# Substitutions in a minibinder against a Devosia VapC ribonuclease

Target, a VapC toxin family PIN domain ribonuclease from Devosia: MILADTSAWINHWRTPNLRFARMLANQQIVMHPFVVGELATGSLKERHKTLLGLRRMYTLRPVAHDDVLDLMEARGLFSRGVGYMDLHLLAAALANPPVRIMTDDRRFGLVVGEFGLLA

Starting minibinder, 66 residues: MLTPSQDKIRILRYALQWGEGSDPEAIRRARELLRRAEESGSPAVVTEEQLEEAIKETYRSLYADN

Backbone model:
């Protein structure tokens, strides 16, 4: 099971590939509410239908805000060029083994890789 | 066990659930290709390469690159 971040989704839509398309068709991609939120701020061609499709996917429950802050402090995840939303995705994957993270963001990918969770 | 063409037919069918209305010409072409592929079942009639390109075009149609 793979949690794809916003960058991975945008890359798939901009430059589609068969690997991601197959994973989608096999229900191997899990969603996070904050990824839906970030994609929803973008230019979606068939907006209503696309958002409906995203919201029907198997979706991880967000980790509590304070637990994400605790993770950030405990693991020194500040000042590394990753955002609060990125850390929410990391926390959700850590709470749901064996979920791994797919991302096209270099800095977030390095952080995810340190946890052994990079897809 | 799906053949490579049957696998791509399944993937294209799933992709078309997303893409309706964003690039009507591309989606119409992809739906017609799917219809032909499902009717024939032969990779000589609808090739894997045609199916793969239709899958990619369908997903590409979902995002406006502004």
């Amino acid at each position: 099971m793979i949690l794809a971040d916003t960058s991975a989704w945008i890359n798939h839509w901009r430059t589609p590939n068969l690997r991601f398309a197959r994973m989608l068709a096999n229900q191997q991609i899990v969603m996070h509410p904050f990824v839906v939120g970030e994609l929803a701020t973008g230019s979606l061609k068939e907006r209503h239908k696309t958002l409906l499709g995203l919201r029907r996917m198997y979706t991880l429950r967000p980790v509590a805000h304070d637990d994400v802050l605790d993770l950030m402090e405990a693991r020194g995840l500040f000042s590394r060029g990753v955002g609060y939303m990125d850390l929410h995705l990391l926390a959700a994957a850590l709470a749901n083994p064996p979920v791994r993270i797919m991302t096209d963001d270099r800095r977030f990918g390095l952080v995810v890789g340190e946890f052994g969770l990079l897809a | 066990m799906l053949t490579p063409s049957q696998d791509k037919i399944r993937i294209l069918r799933y992709a078309l659930q997303w893409g309706e209305g964003s690039d009507p010409e591309a989606i119409r072409r992809a739906r017609e290709l799917l219809r032909r592929a499902e009717e024939s079942g032969s990779p000589a009639v609808v090739t894997e390469e045609q199916l793969e390109e239709a899958i990619k075009e369908t997903y590409r149609s979902l995002y406006a690159d502004n």

The site combined hydrophobic helical surfaces, including target W9, W13, A21 and L24, with loops around P16 and S43 to K45. The binder engaged it through helix 1, helix 3 and its C-terminal tail. All structures and effects on binding were computed rather than measured. Each candidate was made from the best design so far, called the parent, and compared with it.

## Candidate 1: G19->M/D65->G

G19->M/D65->G was predicted to bind better and became the parent. In helix 1, M19 packed against target E46 where glycine had made no lasting contact, and binder S22 gained a hydrogen bond to the same glutamate. In the tail, G65 gave up the salt bridge to target R14. The gains may have outweighed this loss, but neither substitution was tested alone.

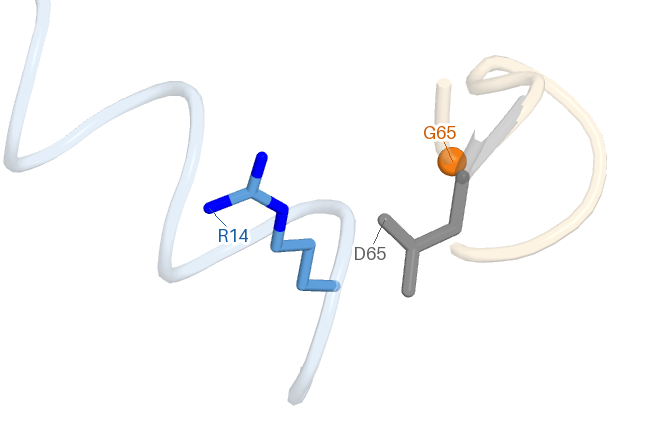
D65->G beside target R14, with the old side chain gray, the new residue orange and the target blue. These views use one predicted model apiece and draw its polar contacts as dashes; the description keeps to bonds found in a majority of the models.

## Candidate 2: L62->M

L62->M improved predicted binding and was carried forward. This helix 3 position kept its backbone hydrogen bond with target K45, and methionine restored packing on target W13 that leucine had made in the starting design but not in the parent. An unbranched, flexible side chain may fit the indole ring more easily.

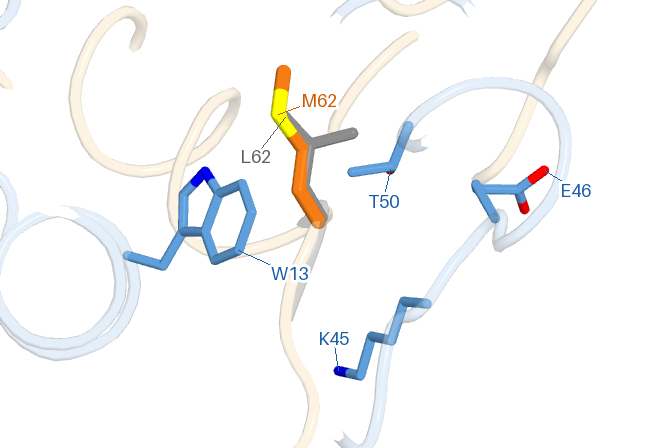
L62->M with target W13, K45, E46 and T50.

## Candidate 3: R10->L/E52->D/Y63->R/A64->L

R10->L/E52->D/Y63->R/A64->L was predicted to bind far worse and gave no reliable complex. In the parent, R10 hydrogen-bonded to target N26, E52 grazed target L18, and A64 lay against target S43. Tail residue Y63 nestled among target I10, W13, R14, S43 and L44. A charge in that partly hydrophobic pocket was one plausible cause.

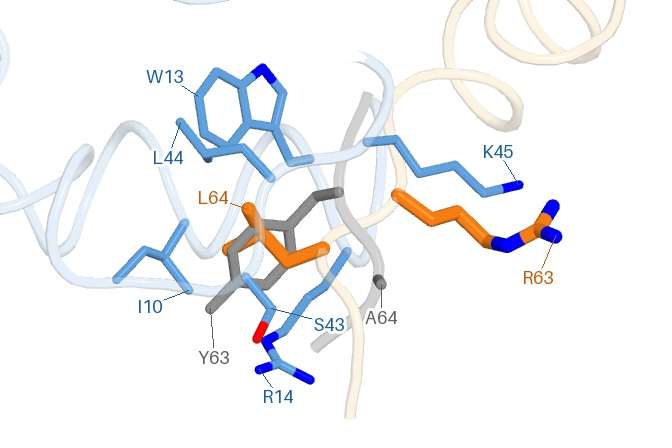
Y63->R/A64->L with target I10, W13, R14 and S43 to K45.

## Candidate 4: D7->E/I11->Y/Y14->K/Y63->R

Predicted binding fell sharply with D7->E/I11->Y/Y14->K/Y63->R, and the binder could not be placed with confidence. Along the parent's helix 1, D7 formed a salt bridge with target R22, I11 packed on target A21, R22 and A25, and Y14 covered target L24 and A25. Added bulk or charge may suit this largely nonpolar patch poorly, although binder Y63 was also lost.

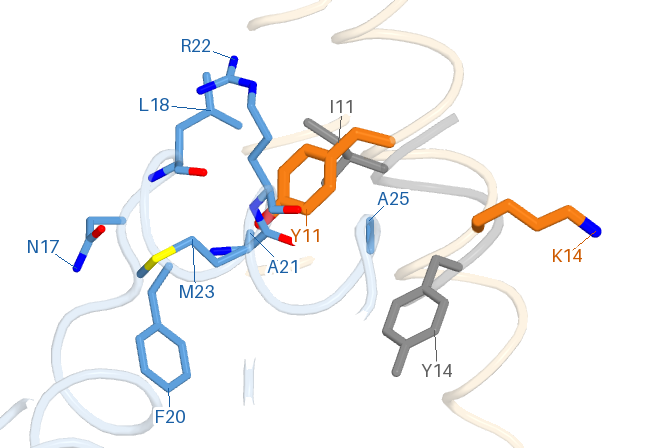
I11->Y/Y14->K, laid onto the parent's pose, near target A21, R22 and A25.

## Candidate 5: E25->P/A64->L

E25->P/A64->L was predicted to bind about as well as the parent and was not kept. Position 25, in helix 2, stayed out of contact. L64 preserved the backbone hydrogen bond with target S43, which needs no particular side chain, and added packing on target K45 without evident benefit.

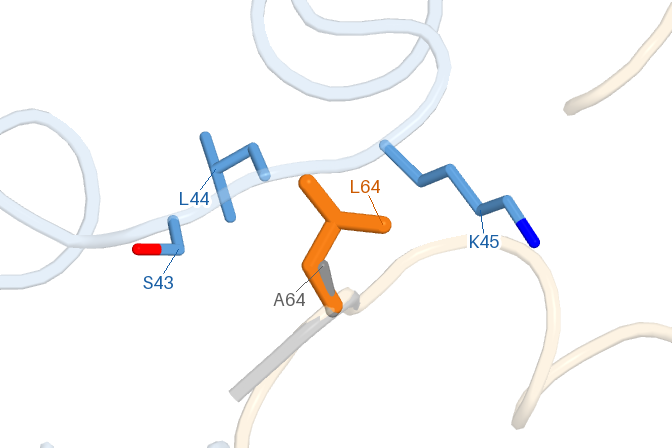
A64->L with target S43, L44 and K45.

## Candidate 6: K8->R/Y63->P

With K8->R/Y63->P, the design was predicted to bind much worse. K8 had grazed target L18, whereas R8 brought positive charge close to target R22. P63 lost the tyrosine's packing and only brushed target S43. Farther away, binder W18 lost contact with target M57, as did binder M19 and S22 with target E46, suggesting a wider shift.

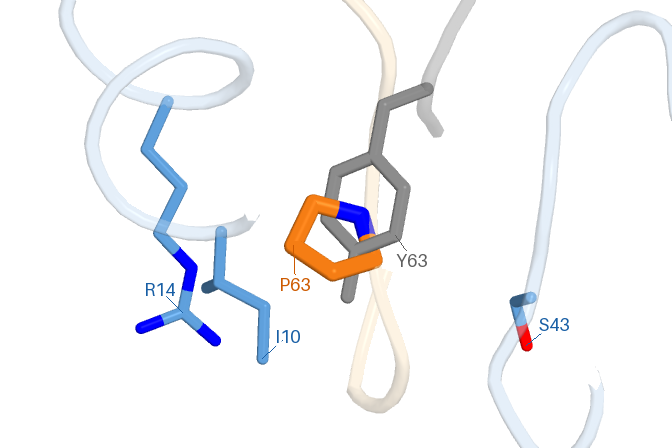
Y63->P near target I10, R14 and S43, with the parent laid onto the new pose.

## Candidate 7: K8->F/Y14->V/W18->Y/G65->Q

K8->F/Y14->V/W18->Y/G65->Q was predicted to bind far worse. Binder W18 had spanned target W9, G53, L54 and M57, but tyrosine reached only G53. V14 kept target A25 and lost target L24.

There were gains too: binder F8 and I55 packed on target L18, while binder Q65 and R10 hydrogen-bonded to the backbones of target W13 and A25, respectively. These apparently could not replace the coverage of the larger side chains on helix 1.

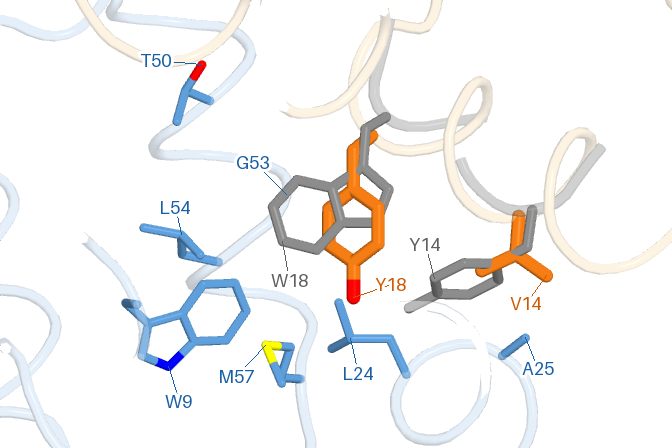
Y14->V/W18->Y with target W9, L24, A25, G53, L54 and M57.

## Candidate 8: M1->G

M1->G left predicted binding essentially unchanged, and the parent stood. Neither residue at the binder's N-terminus made lasting contact with the target.

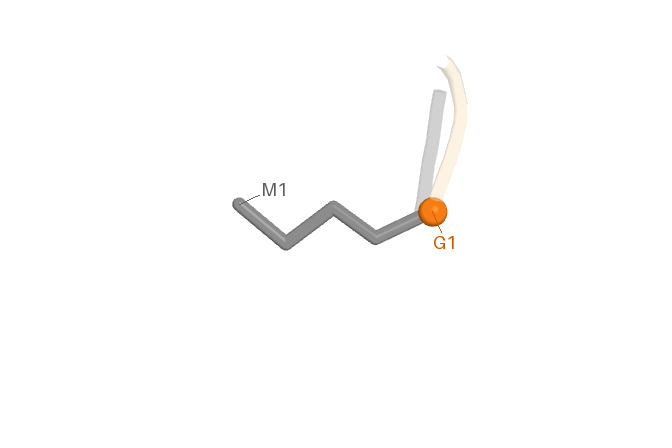
M1->G, with no target residue close enough to draw.

## Candidate 9: Y63->M/A64->Q

Y63->M/A64->Q was predicted to bind worse. Of the tyrosine's packing partners, M63 retained only target W13. Q64 kept the backbone bond with target S43 and added packing on target K45, much as leucine had. The missing ring was therefore the likelier cause, and hydrophobicity alone seemed insufficient at binder position 63.

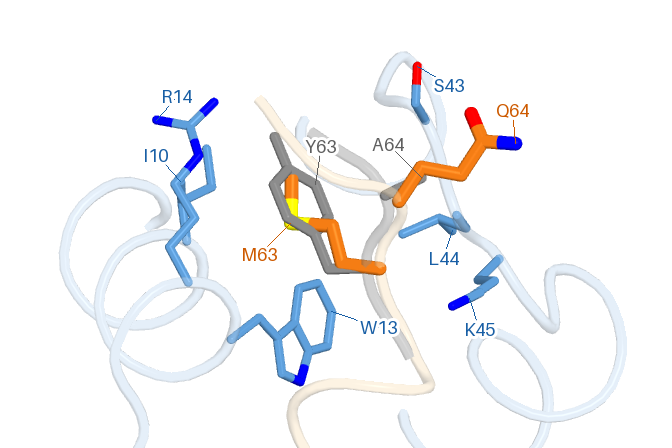
Y63->M/A64->Q with target I10, W13, R14 and S43 to K45.

## Candidate 10: R10->T/Y63->E

Far worse binding was predicted for R10->T/Y63->E, and no dependable arrangement emerged. Threonine was probably too short to reach target N26 as arginine had, and glutamate would offer charge where a ring had packed on target I10 and W13. The two effects could not be separated.

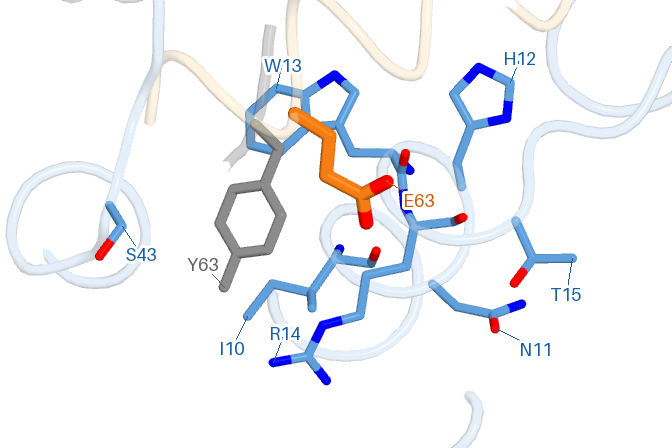
Y63->E, laid onto the parent's pose, near target I10, W13, R14 and S43.

## Candidate 11: N66->D

N66->D made little difference to predicted binding and was set aside. The terminal asparagine had only brushed target R14, and aspartate formed no persistent contact despite its complementary charge.

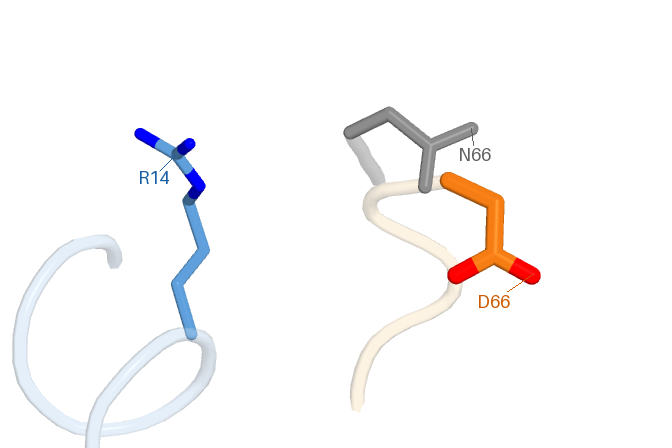
N66->D beside target R14.

## Candidate 12: A26->T

A26->T was predicted to bind much like the parent, which was retained. Neither alanine nor threonine at this helix 2 position engaged the target.

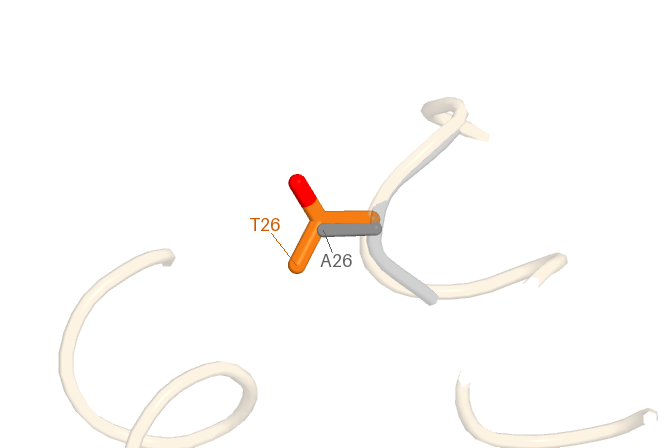
A26->T, with no target residue within drawing range.

## Candidate 13: A30->R/M62->L

A30->R/M62->L was predicted to bind far worse, with no trustworthy complex. The reversion removed the methionine that packed on target W13. However, candidate 1 had formed an interface with L62 and differed from this design only at position 30, which implicated the arginine as well. The contacts did not explain why, since A30, in helix 2, had no steady target partner.

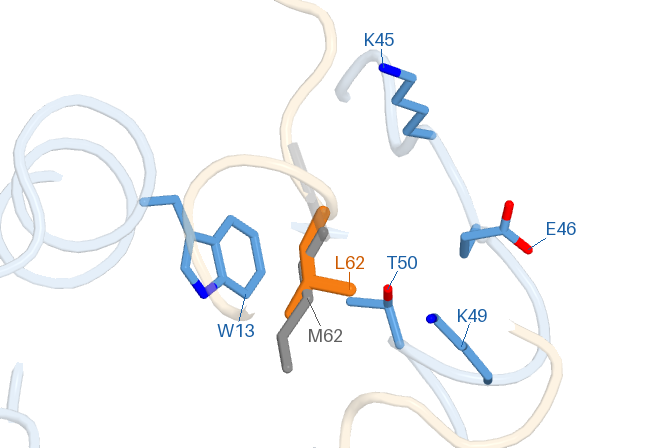
M62->L with target W13, K45, E46, K49 and T50.

## Candidate 14: Y59->L

Y59->L alone made predicted binding much worse. From helix 3, tyrosine had packed on target H12, W13, P16, A21 and L24, whereas leucine reached only H12 and P16. The broad ring appeared to bridge surfaces that a smaller aliphatic group could not.

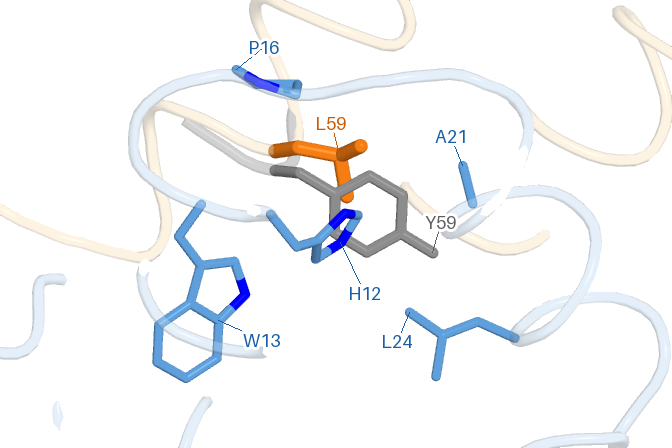
Y59->L with target H12, W13, P16, A21 and L24.

## Candidate 15: K8->L

K8->L was predicted to bind about equally well and was not adopted. Leucine packed on target L18, which lysine had only grazed, and binder I55 joined it. Extra packing at this spot apparently counted for little.

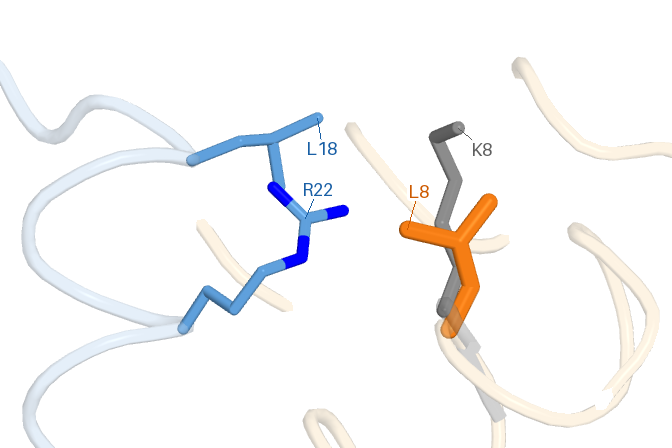
K8->L with target L18 and R22.

## Candidate 16: R60->F/M62->F

R60->F/M62->F caused a large drop in predicted binding and left the binder's placement uncertain. In the parent, R60 lay against target P16 and M62 against target W13. Rigid rings may have fitted poorly where flexible chains had served, though either substitution could have been responsible.

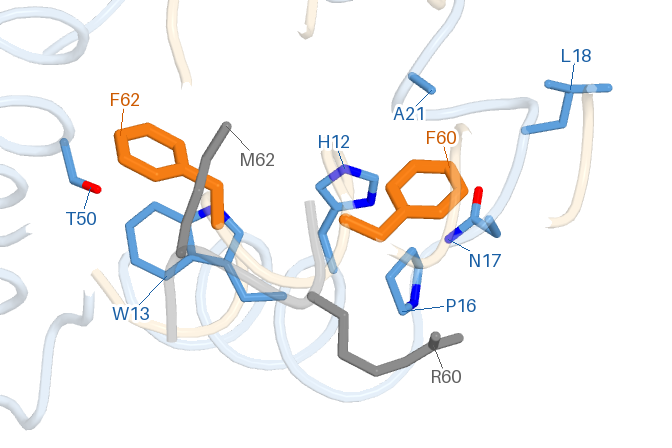
R60->F/M62->F, laid onto the parent's pose, near target W13, P16 and T50.

## Candidate 17: D23->E/E32->D/E57->D/N66->D

D23->E/E32->D/E57->D/N66->D was predicted to bind better and became the parent. Binder positions 23, 32 and 57 made no lasting target contact before or after, and position 66 still only brushed target R14. Elsewhere, binder M19 gained packing on target K49, and binder P24 on target E46. The loop after helix 1 may have settled differently, but no single substitution could be credited, and N66->D alone had been neutral.

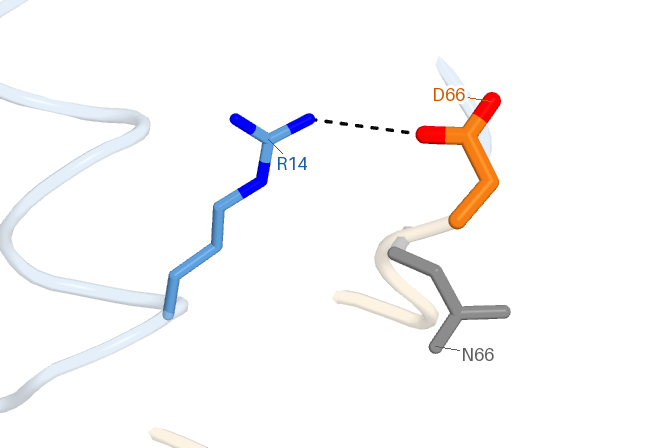
N66->D near target R14.

## Candidate 18: W18->I/S22->K/K56->W/Y63->W

W18->I/S22->K/K56->W/Y63->W was predicted to bind far worse and yielded no credible complex. It replaced the well-packed W18 and Y63, along with K56, which rested on target P16. It also put lysine where S22 had hydrogen-bonded to target E46, possibly inviting repulsion from nearby target K49. Any of these changes could have contributed.

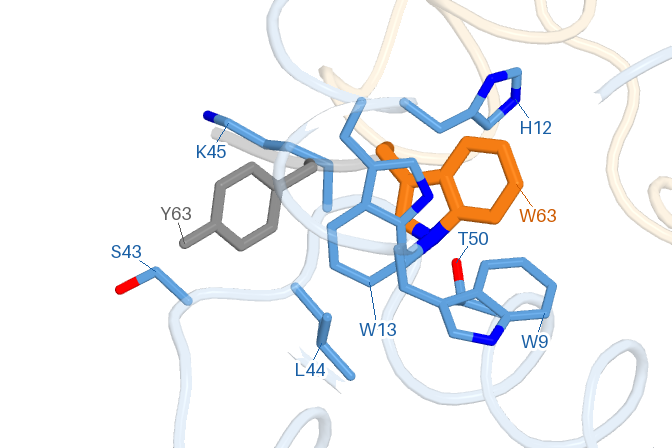
Y63->W with target W9, H12, W13 and S43 to K45.

## The resulting design

Candidate 17 was the best overall and was predicted to bind far better than the start. It carried G19->M/D23->E/E32->D/E57->D/L62->M/D65->G/N66->D, and its interface was modelled with confidence.

Final sequence: MLTPSQDKIRILRYALQWMEGSEPEAIRRARDLLRRAEESGSPAVVTEEQLEEAIKDTYRSMYAGD

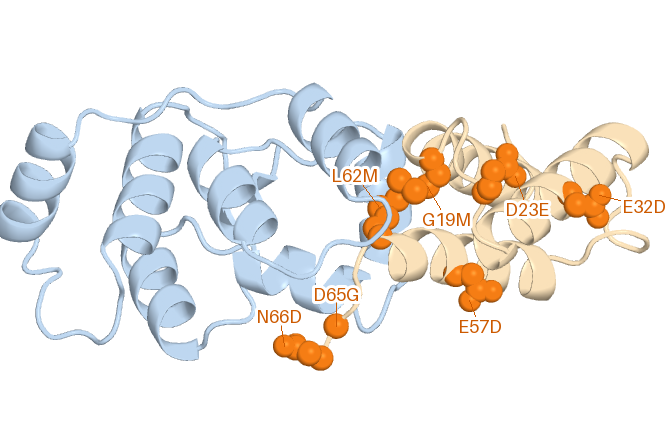
The whole final complex, with the target pale blue, the binder pale orange and side chains that differ from the start as orange spheres.

## What the target wants from a binder

The predictions favored broad aromatic side chains on the binder: Y59 across target H12, W13, P16, A21 and L24, Y63 beside target I10 and W13, and W18 against target W9 and L54. Only Y59 was tested alone, but every candidate that replaced Y63 fared worse.

Around these, they favored flexible methionine at binder position 62 and, with less direct evidence, M19 and S22 against target E46 and K49. The best design also kept I11 and Y14 on the patch from target A21 to A25, polar links from D7 and R10 to target R22 and N26, and backbone hydrogen bonds from positions 62 and 64 to target K45 and S43.

The results argued against shrinking the aromatic residues, placing charge or proline at binder position 63, or putting phenylalanine at both 60 and 62. Extra packing at positions 8 and 64 brought no evident gain, and changes outside the interface, although often neutral, could not be assumed harmless.